Working through a minibinder for flagellar FliJ

The binder covers a helical surface of the flagellar protein FliJ from Hyphomicrobium, where a strip of leucines runs among positively charged arginines and a lysine. It is a 74-residue minibinder that lays two helices along this strip.

The target sequence is: MIEARLKKARRLLDLHKGLQRLEEERITGLRSRQAELAALQEELCGSLNTDEGPQGLFVPVIVRRLKSLSEESVRVAEELERRSRALSVLASRTKCAERLSRTYEQRHARARAEKELLDVIERITRPEGASLP

The starting binder is: NEEIERLREKLQALLDGLDDVIMRIDEDDDDEAEDAFDELVDKAEEAFDALMEEIKKELEKNRKSKRGRSRRRR

In silico complex, binder last:
């Protein structure tokens, strides 16, 4: 039934929009983590520049921490790229779902207009006094 | 987390199948594609609902692990 399929097409559109929101939240969280890592790296680099201890006793620890932060930053950037591609695919799917919804809307409107025309024709060709079509 | 990722992958596969079906419907009136559409939409909605439920459970689990103080009458 076209009406049932139209309702399903609209629910599918809502589903795609929900999935887009979930991906956007994941991306926002990853961007926040990326910013945190950048800030930590800047802070640690600043510590190397202002650490005037005679032998720089903490330098090896700071360098190891910077390496760890850099490795995580790479992983976060790679995941951001994957999520961005997934979001782009979802956006394309949403456009397809919107097109399908329009297709079913057009089919439904055409079917309704044809039925109304047939009803008018039947009323014109029927004797007055028939109470039902 | 693992169940969430499983459900995301299942939903991805269902969406891939729907891409083909939507394209066939868009190009022509294909009865087989429309029947597949009905089935795949139902399955995708079920998978999405399950995904949302699992995400809800994970968020509630994290809240409980922080504080266990629940109902206080006052």
């Amino acid at each position: 039934m076209i009406e049932a399929r139209l309702k399903k097409a609209r629910r599918l559109l809502d589903l795609h929009k929900g999935l887009q929101r979930l991906e956007e939240e994941r991306i926002t969280g990853l961007r926040s983590r990326q910013a945190e890592l950048a800030a930590l790296q800047e802070e640690l680099c600043g510590s190397l520049n202002t650490d005037e201890g005679p032998q720089g006793l903490f330098v090896p620890v700071i360098v190891r921490r910077l390496k760890s932060l850099s490795e995580e930053s790479v992983r976060v950037a790679e995941e951001l790229e994957r999520r961005s591609r997934a979001l782009s695919v979802l956006a394309s799917r949403t456009k397809c779902a919107e097109r399908l919804s329009r297709t079913y809307e057009q089919r439904h409107a055409r079917a309704r207009a044809e039925k109304e025309l047939l009803d008018v024709i039947e009323r014109i060709t029927r004797p007055e006094g028939a109470s039902l079509p | 987390n693992e169940e969430i990722e499983r459900l995301r992958e299942k939903l991805q596969a269902l969406l891939d199948g729907l891409d083909d079906v939507i394209m066939r419907i868009d190009e022509d009136d294909d009865d087989e594609a429309e029947d597949a559409f009905d089935e795949l939409v139902d399955k995708a909605e079920e998978a999405f609902d399950a995904l949302m439920e699992e995400i809800k459970k994970e968020l509630e689990k994290n809240r409980k692990s922080k504080r266990g103080r629940s109902r206080r009458r006052r």

All structures and binding outcomes here come from a computer model and its scoring of the interface, with nothing measured. Each round makes replacements in the incumbent, the best design so far, and is judged against it.

Round 1 makes Leu18Met, Asp28Thr, Asp38Leu and Phe48Leu. Binder Leu18 grazes target Leu12, Asp28 has no steady partner, Asp38 pairs with target Lys8, and Phe48 covers target Leu15, Gly18 and Leu19. How does the variant fare?

It is predicted to bind far worse and is dropped. The model cannot place it reliably, so the loss of a salt bridge and a broad aromatic face is only a possible cause.

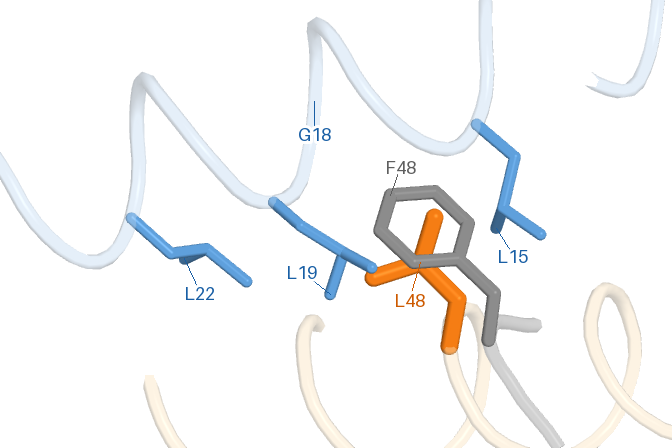
Phe48Leu beside target Leu15, Gly18 and Leu19, with the old side chain gray, the new one orange and target residues blue. Here and below, any dashes link polar atoms that lie close in one sampled model; the text counts only contacts that most of the models share.

Round 2 tries Glu34Gln on the second helix, where the glutamate forms a salt bridge with target Arg5. What does removing the charge do?

Predicted affinity rises, and Gln34 joins the incumbent. It hydrogen-bonds to both Arg5 and Tyr104 of the target. An amide can donate as well as accept hydrogen bonds, which may suit this pair of neighbors.

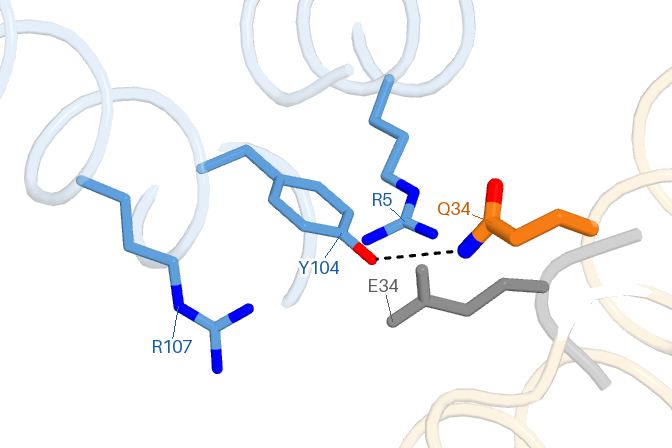
Glu34Gln with target Arg5, Tyr104 and Arg107.

Round 3 combines Leu15Lys, Asp31Asn, Asp42Ser and Phe48Val. Binder Leu15 rests against target Leu19 and Arg93, Asp31 brushes target Arg5, Asp42 pairs with target Arg11, and Phe48 lies on the leucine strip. Which way does the prediction move?

It falls steeply, and the incumbent stays. No dependable complex emerges, though putting a positive charge beside target Arg93 and shrinking a hydrophobic contact are both plausible costs.

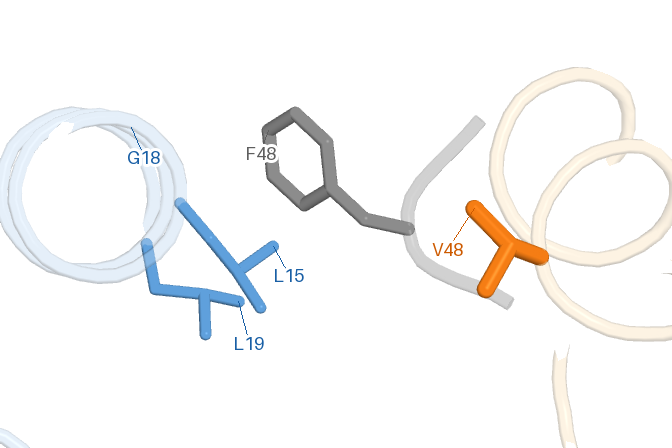
Phe48Val, laid onto the earlier pose, with target Leu15, Gly18 and Leu19.

Round 4 makes Leu15Tyr alone, at the first-helix leucine that meets target Leu19 and Arg93. What comes of an aromatic ring here?

The variant is far inferior by the score and is set aside. Its placement is uncertain, but this single replacement suggests that the site prefers a compact aliphatic side chain to a large ring with a polar tip.

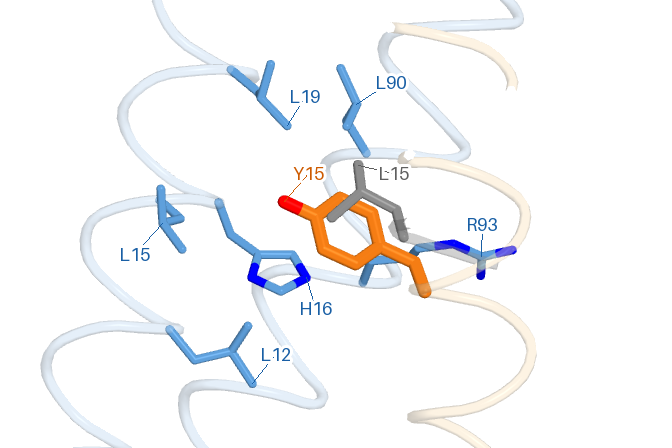
Leu15Tyr among target His16, Leu19, Leu90 and Arg93.

Round 5 brings Asp16Phe, Asp19Pro and Asp38Trp. The first two aspartates form salt bridges with target Arg93, and the third with target Lys8. How does this exchange turn out?

Predicted affinity falls sharply, so none is kept. Phe16 leans on target Arg93 and Trp38 on target Lys8 and Ala9, while Pro19 has no lasting contact. The lost charge pairs probably matter, and proline, which lacks a backbone amide hydrogen, may also weaken the first helix.

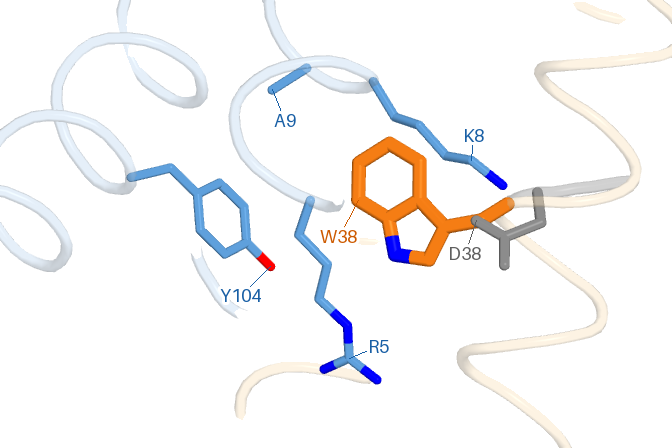
Asp38Trp near target Arg5, Lys8 and Ala9.

Round 6 pairs Arg8Asp with Glu45Val. Binder Arg8 bridges to target Glu23 but sits near the like charges of target Arg26 and Arg83, while Glu45 bridges to target Arg11. What is the net effect?

The score is about level, and the incumbent remains. Asp8 finds no steady partner, and Val45 touches target Arg11 without the charge pair. Relief from repulsion may offset the lost bridges.

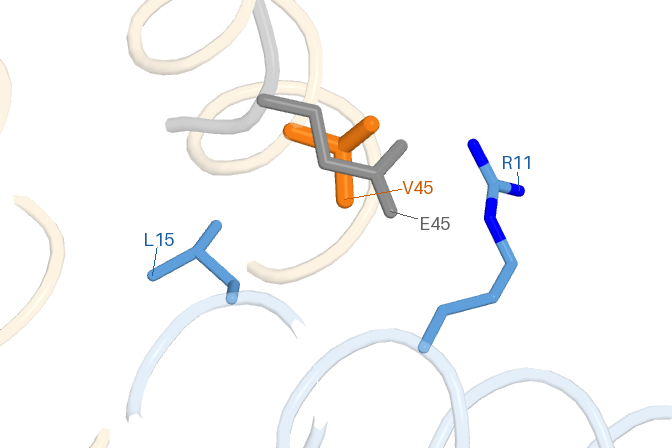
Glu45Val with target Arg11 and Leu15.

Round 7 applies Leu15Ser, Asp16Trp and Gln34Glu. Binder Leu15 contacts target Leu19 and Arg93, Asp16 pairs with that arginine, and Gln34 hydrogen-bonds to target Arg5 and Tyr104. What follows?

The design is predicted to bind much worse and is discarded, with no trustworthy pose to inspect. It undoes the gain of round 2 and removes a hydrophobic side chain, and either could contribute.

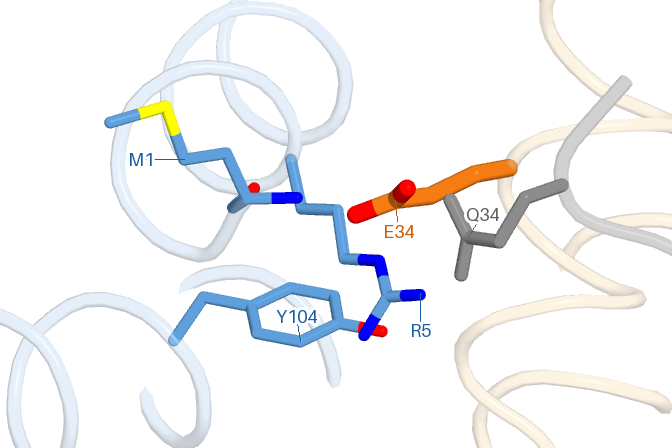
Gln34Glu, overlaid on the earlier pose, with target Met1, Arg5 and Tyr104.

Round 8 makes Leu51Val, shortening a second-helix residue that touches target Leu22. What difference does one carbon make?

Predicted affinity falls a long way, and Leu51 stays. The binder shifts, with Val51 meeting target Leu15 and binder Phe37 leaving target Leu12. Leucine's reach may help set the alignment of the helices, and valine is also less favorable within a helix.

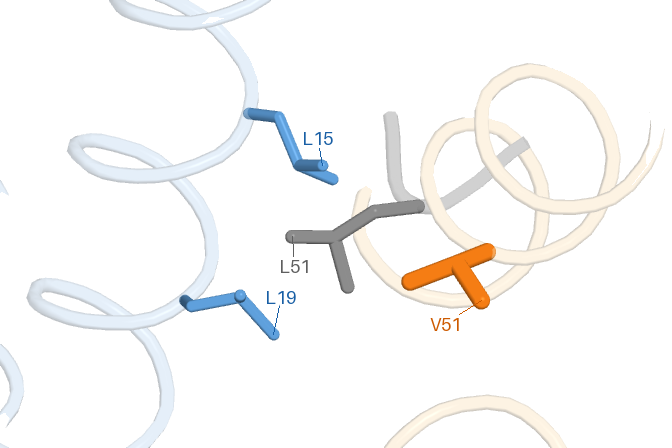
Leu51Val, with the old binder laid onto the new pose, beside target Leu15 and Leu19.

Round 9 tests Phe37Tyr, on a ring lying against target Lys8, Leu12 and Leu100. How is an added hydroxyl received?

The variant is inferior by the score and is not retained. Tyr37 hydrogen-bonds to the backbone of target Ala9 and contacts target Leu12, Leu100 and Tyr104. These contacts do not readily explain the decline, though taking a hydroxyl out of water may cost more than the new bond repays.

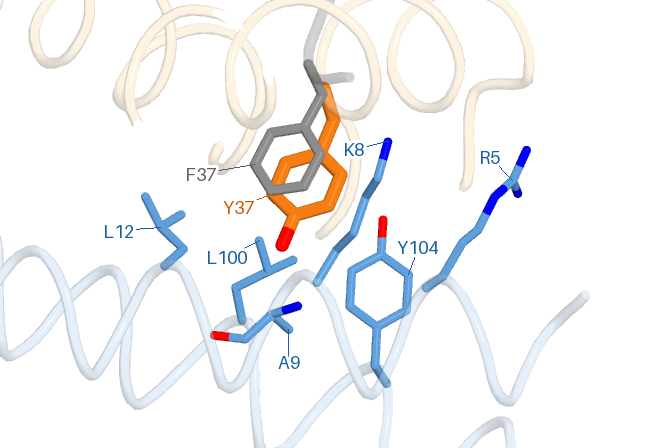
Phe37Tyr among target Ala9, Leu12, Leu100 and Tyr104.

Round 10 introduces Asp16Thr and Asp26Glu on the first helix, where the aspartates bridge to target Arg93 and Arg99 respectively. Where does this leave the design?

It is predicted to bind better and becomes the incumbent. Thr16 only skims target Arg93, Glu26 keeps its bridge, and binder Asp29 and Val41 gain contacts with target Tyr104 and Leu12 respectively. The longer acid may pair more comfortably, but the two replacements cannot be credited separately.

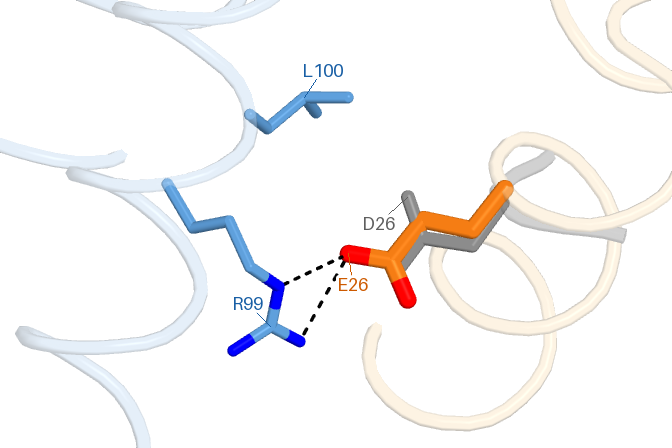
Asp26Glu with target Arg99 and Leu100.

Round 11 places Arg71Pro in the binder's tail, where the arginine has no stable contact with the target. Does the prediction respond?

It hardly moves, and the incumbent is unchanged. Pro71 also stays clear of the target, which is probably why.

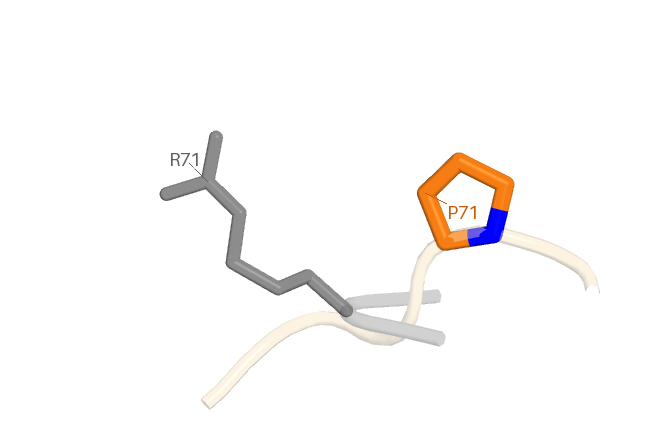
Arg71Pro, with no target residue near enough to draw.

Round 12 tries Phe48Tyr on the ring over target Leu15, Gly18 and Leu19. What does a hydroxyl do at this site?

Predicted affinity holds about steady, and Phe48 is retained. Tyrosine covers the same residues, suggesting that the ring provides the contact and the hydroxyl is simply tolerated.

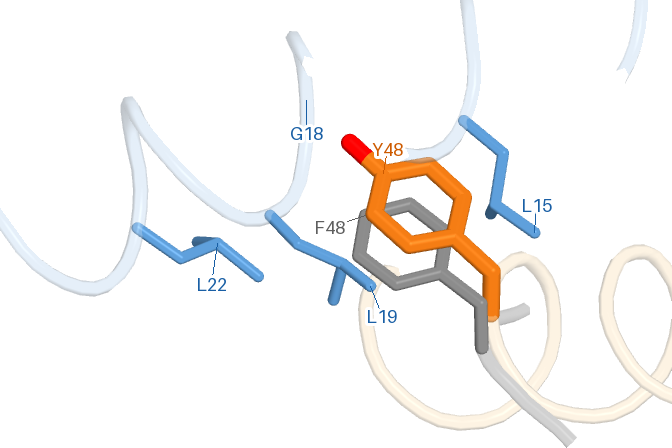
Phe48Tyr over target Leu15, Gly18 and Leu19.

Round 13 makes Leu18Ile, where the leucine only just reaches target Leu12. How does the isomer compare?

The two are about equal by the score, so Leu18 remains. Ile18 sits more fully against target Leu12, but the closer contact brings no evident benefit.

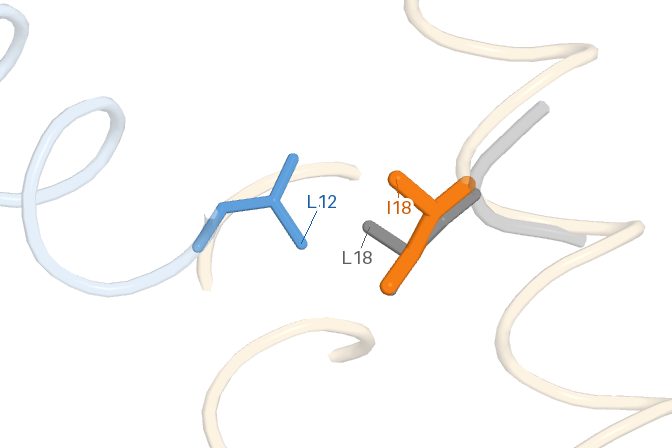
Leu18Ile beside target Leu12.

Round 14 combines Gln12Tyr, Gln34Ser and Ala44Val. Binder Gln12 grazes target Arg93, Gln34 touches target Arg5 and hydrogen-bonds to target Tyr104, and Ala44 scarcely reaches target Leu15. What should be expected?

Predicted affinity rises, and all three are carried forward. Tyr12 hydrogen-bonds to target Glu23 and lies against target Leu90, Ser34 still touches target Arg5, and Val44 settles onto target Leu15. Fuller packing at two marginal positions is a likely reason, although no replacement is isolated.

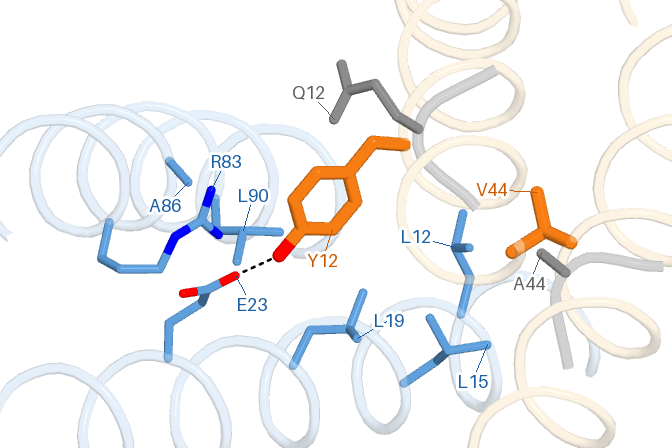
Gln12Tyr and Ala44Val with target Leu15, Glu23 and Leu90.

Round 15 makes Glu5Arg and Phe37Arg. Binder Glu5 pairs with target Arg26, and Phe37 nestles among target Lys8, Ala9, Leu100 and Tyr104. How do the arginines fare?

The variant is predicted to bind far worse and is rejected. The model settles on no reliable arrangement. Repulsion from the basic surface and loss of the aromatic ring are reasonable suspects.

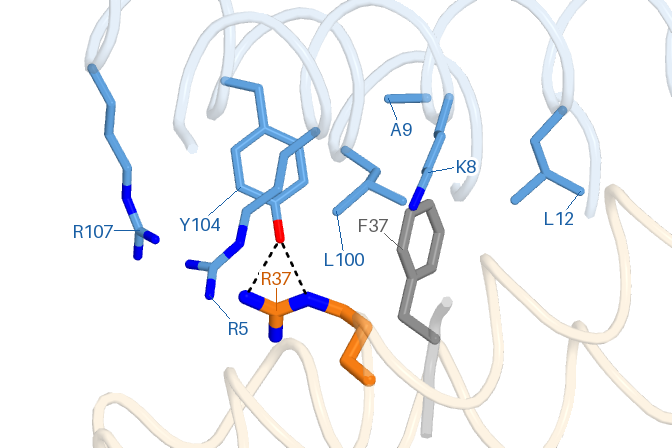
Phe37Arg among target Lys8, Ala9, Leu100 and Tyr104.

Round 16 brings Arg8Tyr, Thr16Ala, Glu26Met and Arg71Pro. Binder Arg8 lies against the like-charged target Arg26, Thr16 hydrogen-bonds to target Arg93, Glu26 bridges to target Arg99, and Arg71 has no regular partner. What is the balance?

This design is superior by the score and takes over as incumbent. Tyr8 contacts target Leu19 and Arg26, and Met26 spreads across target Arg99, Leu100 and Thr103. Ala16 merely brushes target Arg93, and Pro71 remains unengaged. Less repulsion and more nonpolar contact probably outweigh the lost polar bonds, while Arg71Pro, neutral on its own, likely adds little.

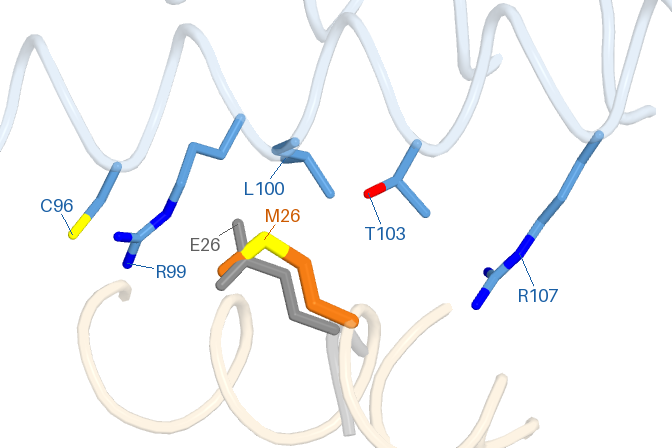
Glu26Met with target Arg99, Leu100 and Thr103.

Round 17 joins Leu15Tyr to Glu45Gln. Binder Leu15 now rests on target Arg93, and Glu45 pairs with target Arg11. What happens in this setting?

Predicted affinity falls heavily, and the incumbent stands. Tyr15 hydrogen-bonds to the backbone of target Leu15 and touches target His16, Leu19 and Leu90, while Gln45 meets target Arg11 and Leu15 without a salt bridge. The added contacts do not explain the result, but round 4 points toward the tyrosine, and the lost charge may contribute.

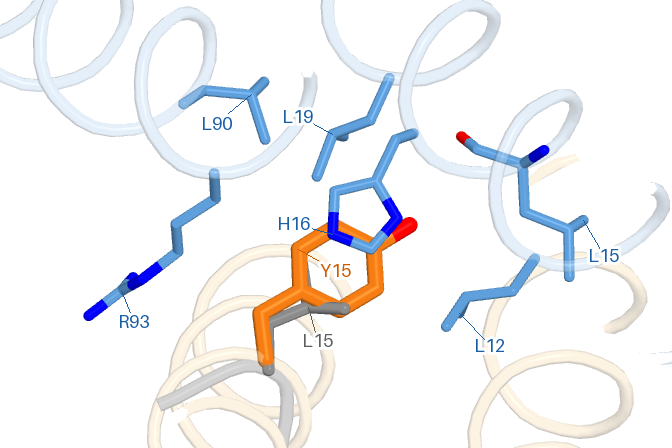
Binder Leu15Tyr with target Leu15, His16, Leu19 and Leu90.

Round 18 makes Leu15Ser and Asp19Thr. Both old residues engage target Arg93, the leucine through packing and the aspartate through charge. How do small polar side chains compare?

They are predicted to bind worse and are not adopted. Ser15 hydrogen-bonds to target His16 and Arg93, while Thr19 only grazes target Arg93 and Cys96. The new bonds apparently fail to make up for the leucine's bulk and the salt bridge.

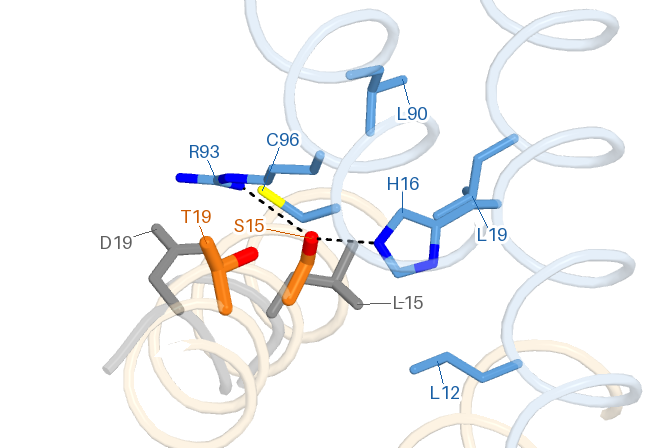
Leu15Ser and Asp19Thr near target His16, Arg93 and Cys96.

Round 19 applies Asp19Gln, Asp29Trp, Asp38Glu and Asp42Lys. Binder Asp19 bridges to target Arg93, Asp29 in the connecting loop to target Arg107, Asp38 to target Arg5 and Lys8, and Asp42 to target Lys8. How does the combination rank?

It is far inferior by the score and is dropped, with no convincing bound structure. Removing three acids, one of them for a lysine facing target Lys8, probably spoils the charge match.

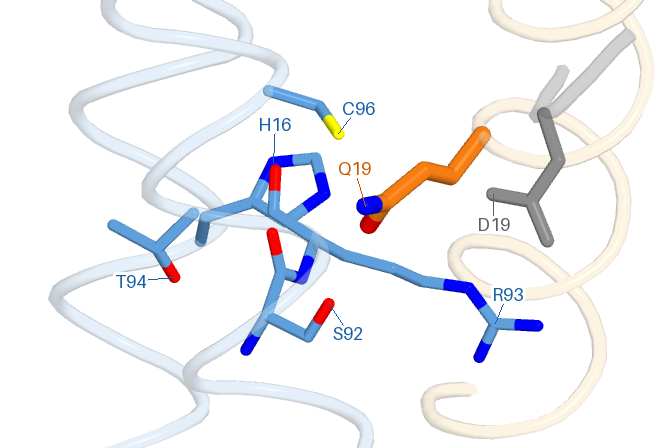
Asp19Gln, superimposed on the earlier pose, with target His16, Arg93 and Cys96.

The best design overall is the incumbent from round 16, which is predicted to bind far better than the start and has a confidently modelled interface. It carries Arg8Tyr, Gln12Tyr, Asp16Ala, Asp26Met, Glu34Ser, Ala44Val and Arg71Pro.

Its sequence is: NEEIERLYEKLYALLAGLDDVIMRIMEDDDDEASDAFDELVDKVEEAFDALMEEIKKELEKNRKSKRGRSPRRR

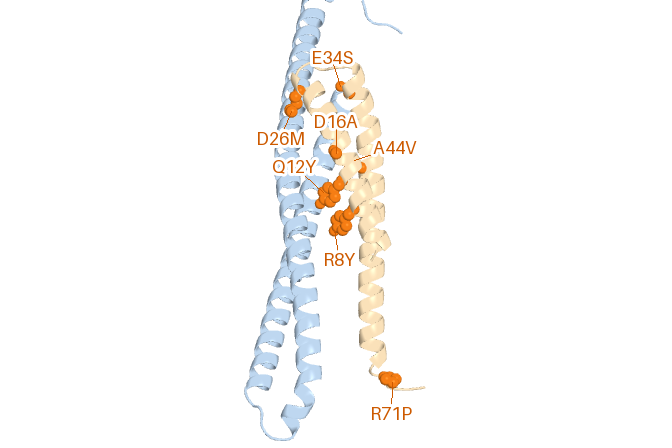
The final complex, with the target pale blue, the binder pale orange and side chains that differ from the start as orange spheres.

Against this target, the predictions favor a hydrophobic center bordered by acids. In the center they favor leucine at binder positions 15 and 51 and phenylalanine at 37, with phenylalanine or tyrosine serving at 48. Tyr8, Tyr12, Met26 and Val44 extend the binder's packing over the target's leucines, though each arrived with other replacements. Along the border, binder Glu5 pairs with target Arg26, Asp19 with target Arg93, Asp29 with target Arg107, and Glu45 with target Arg11, while binder Asp35, Asp38 and Asp42 face target Arg5 and Lys8. Some acids are dispensable, since the favored design has neutral residues at 16, 26 and 34.

The predictions argue most directly against tyrosine at binder position 15 or 37 and valine at 51. On the weaker evidence of combined replacements, they also disfavor serine or lysine at 15, losing the ring at 37 or 48, proline within the first helix, removing Asp19, and new positive charges facing this already basic surface.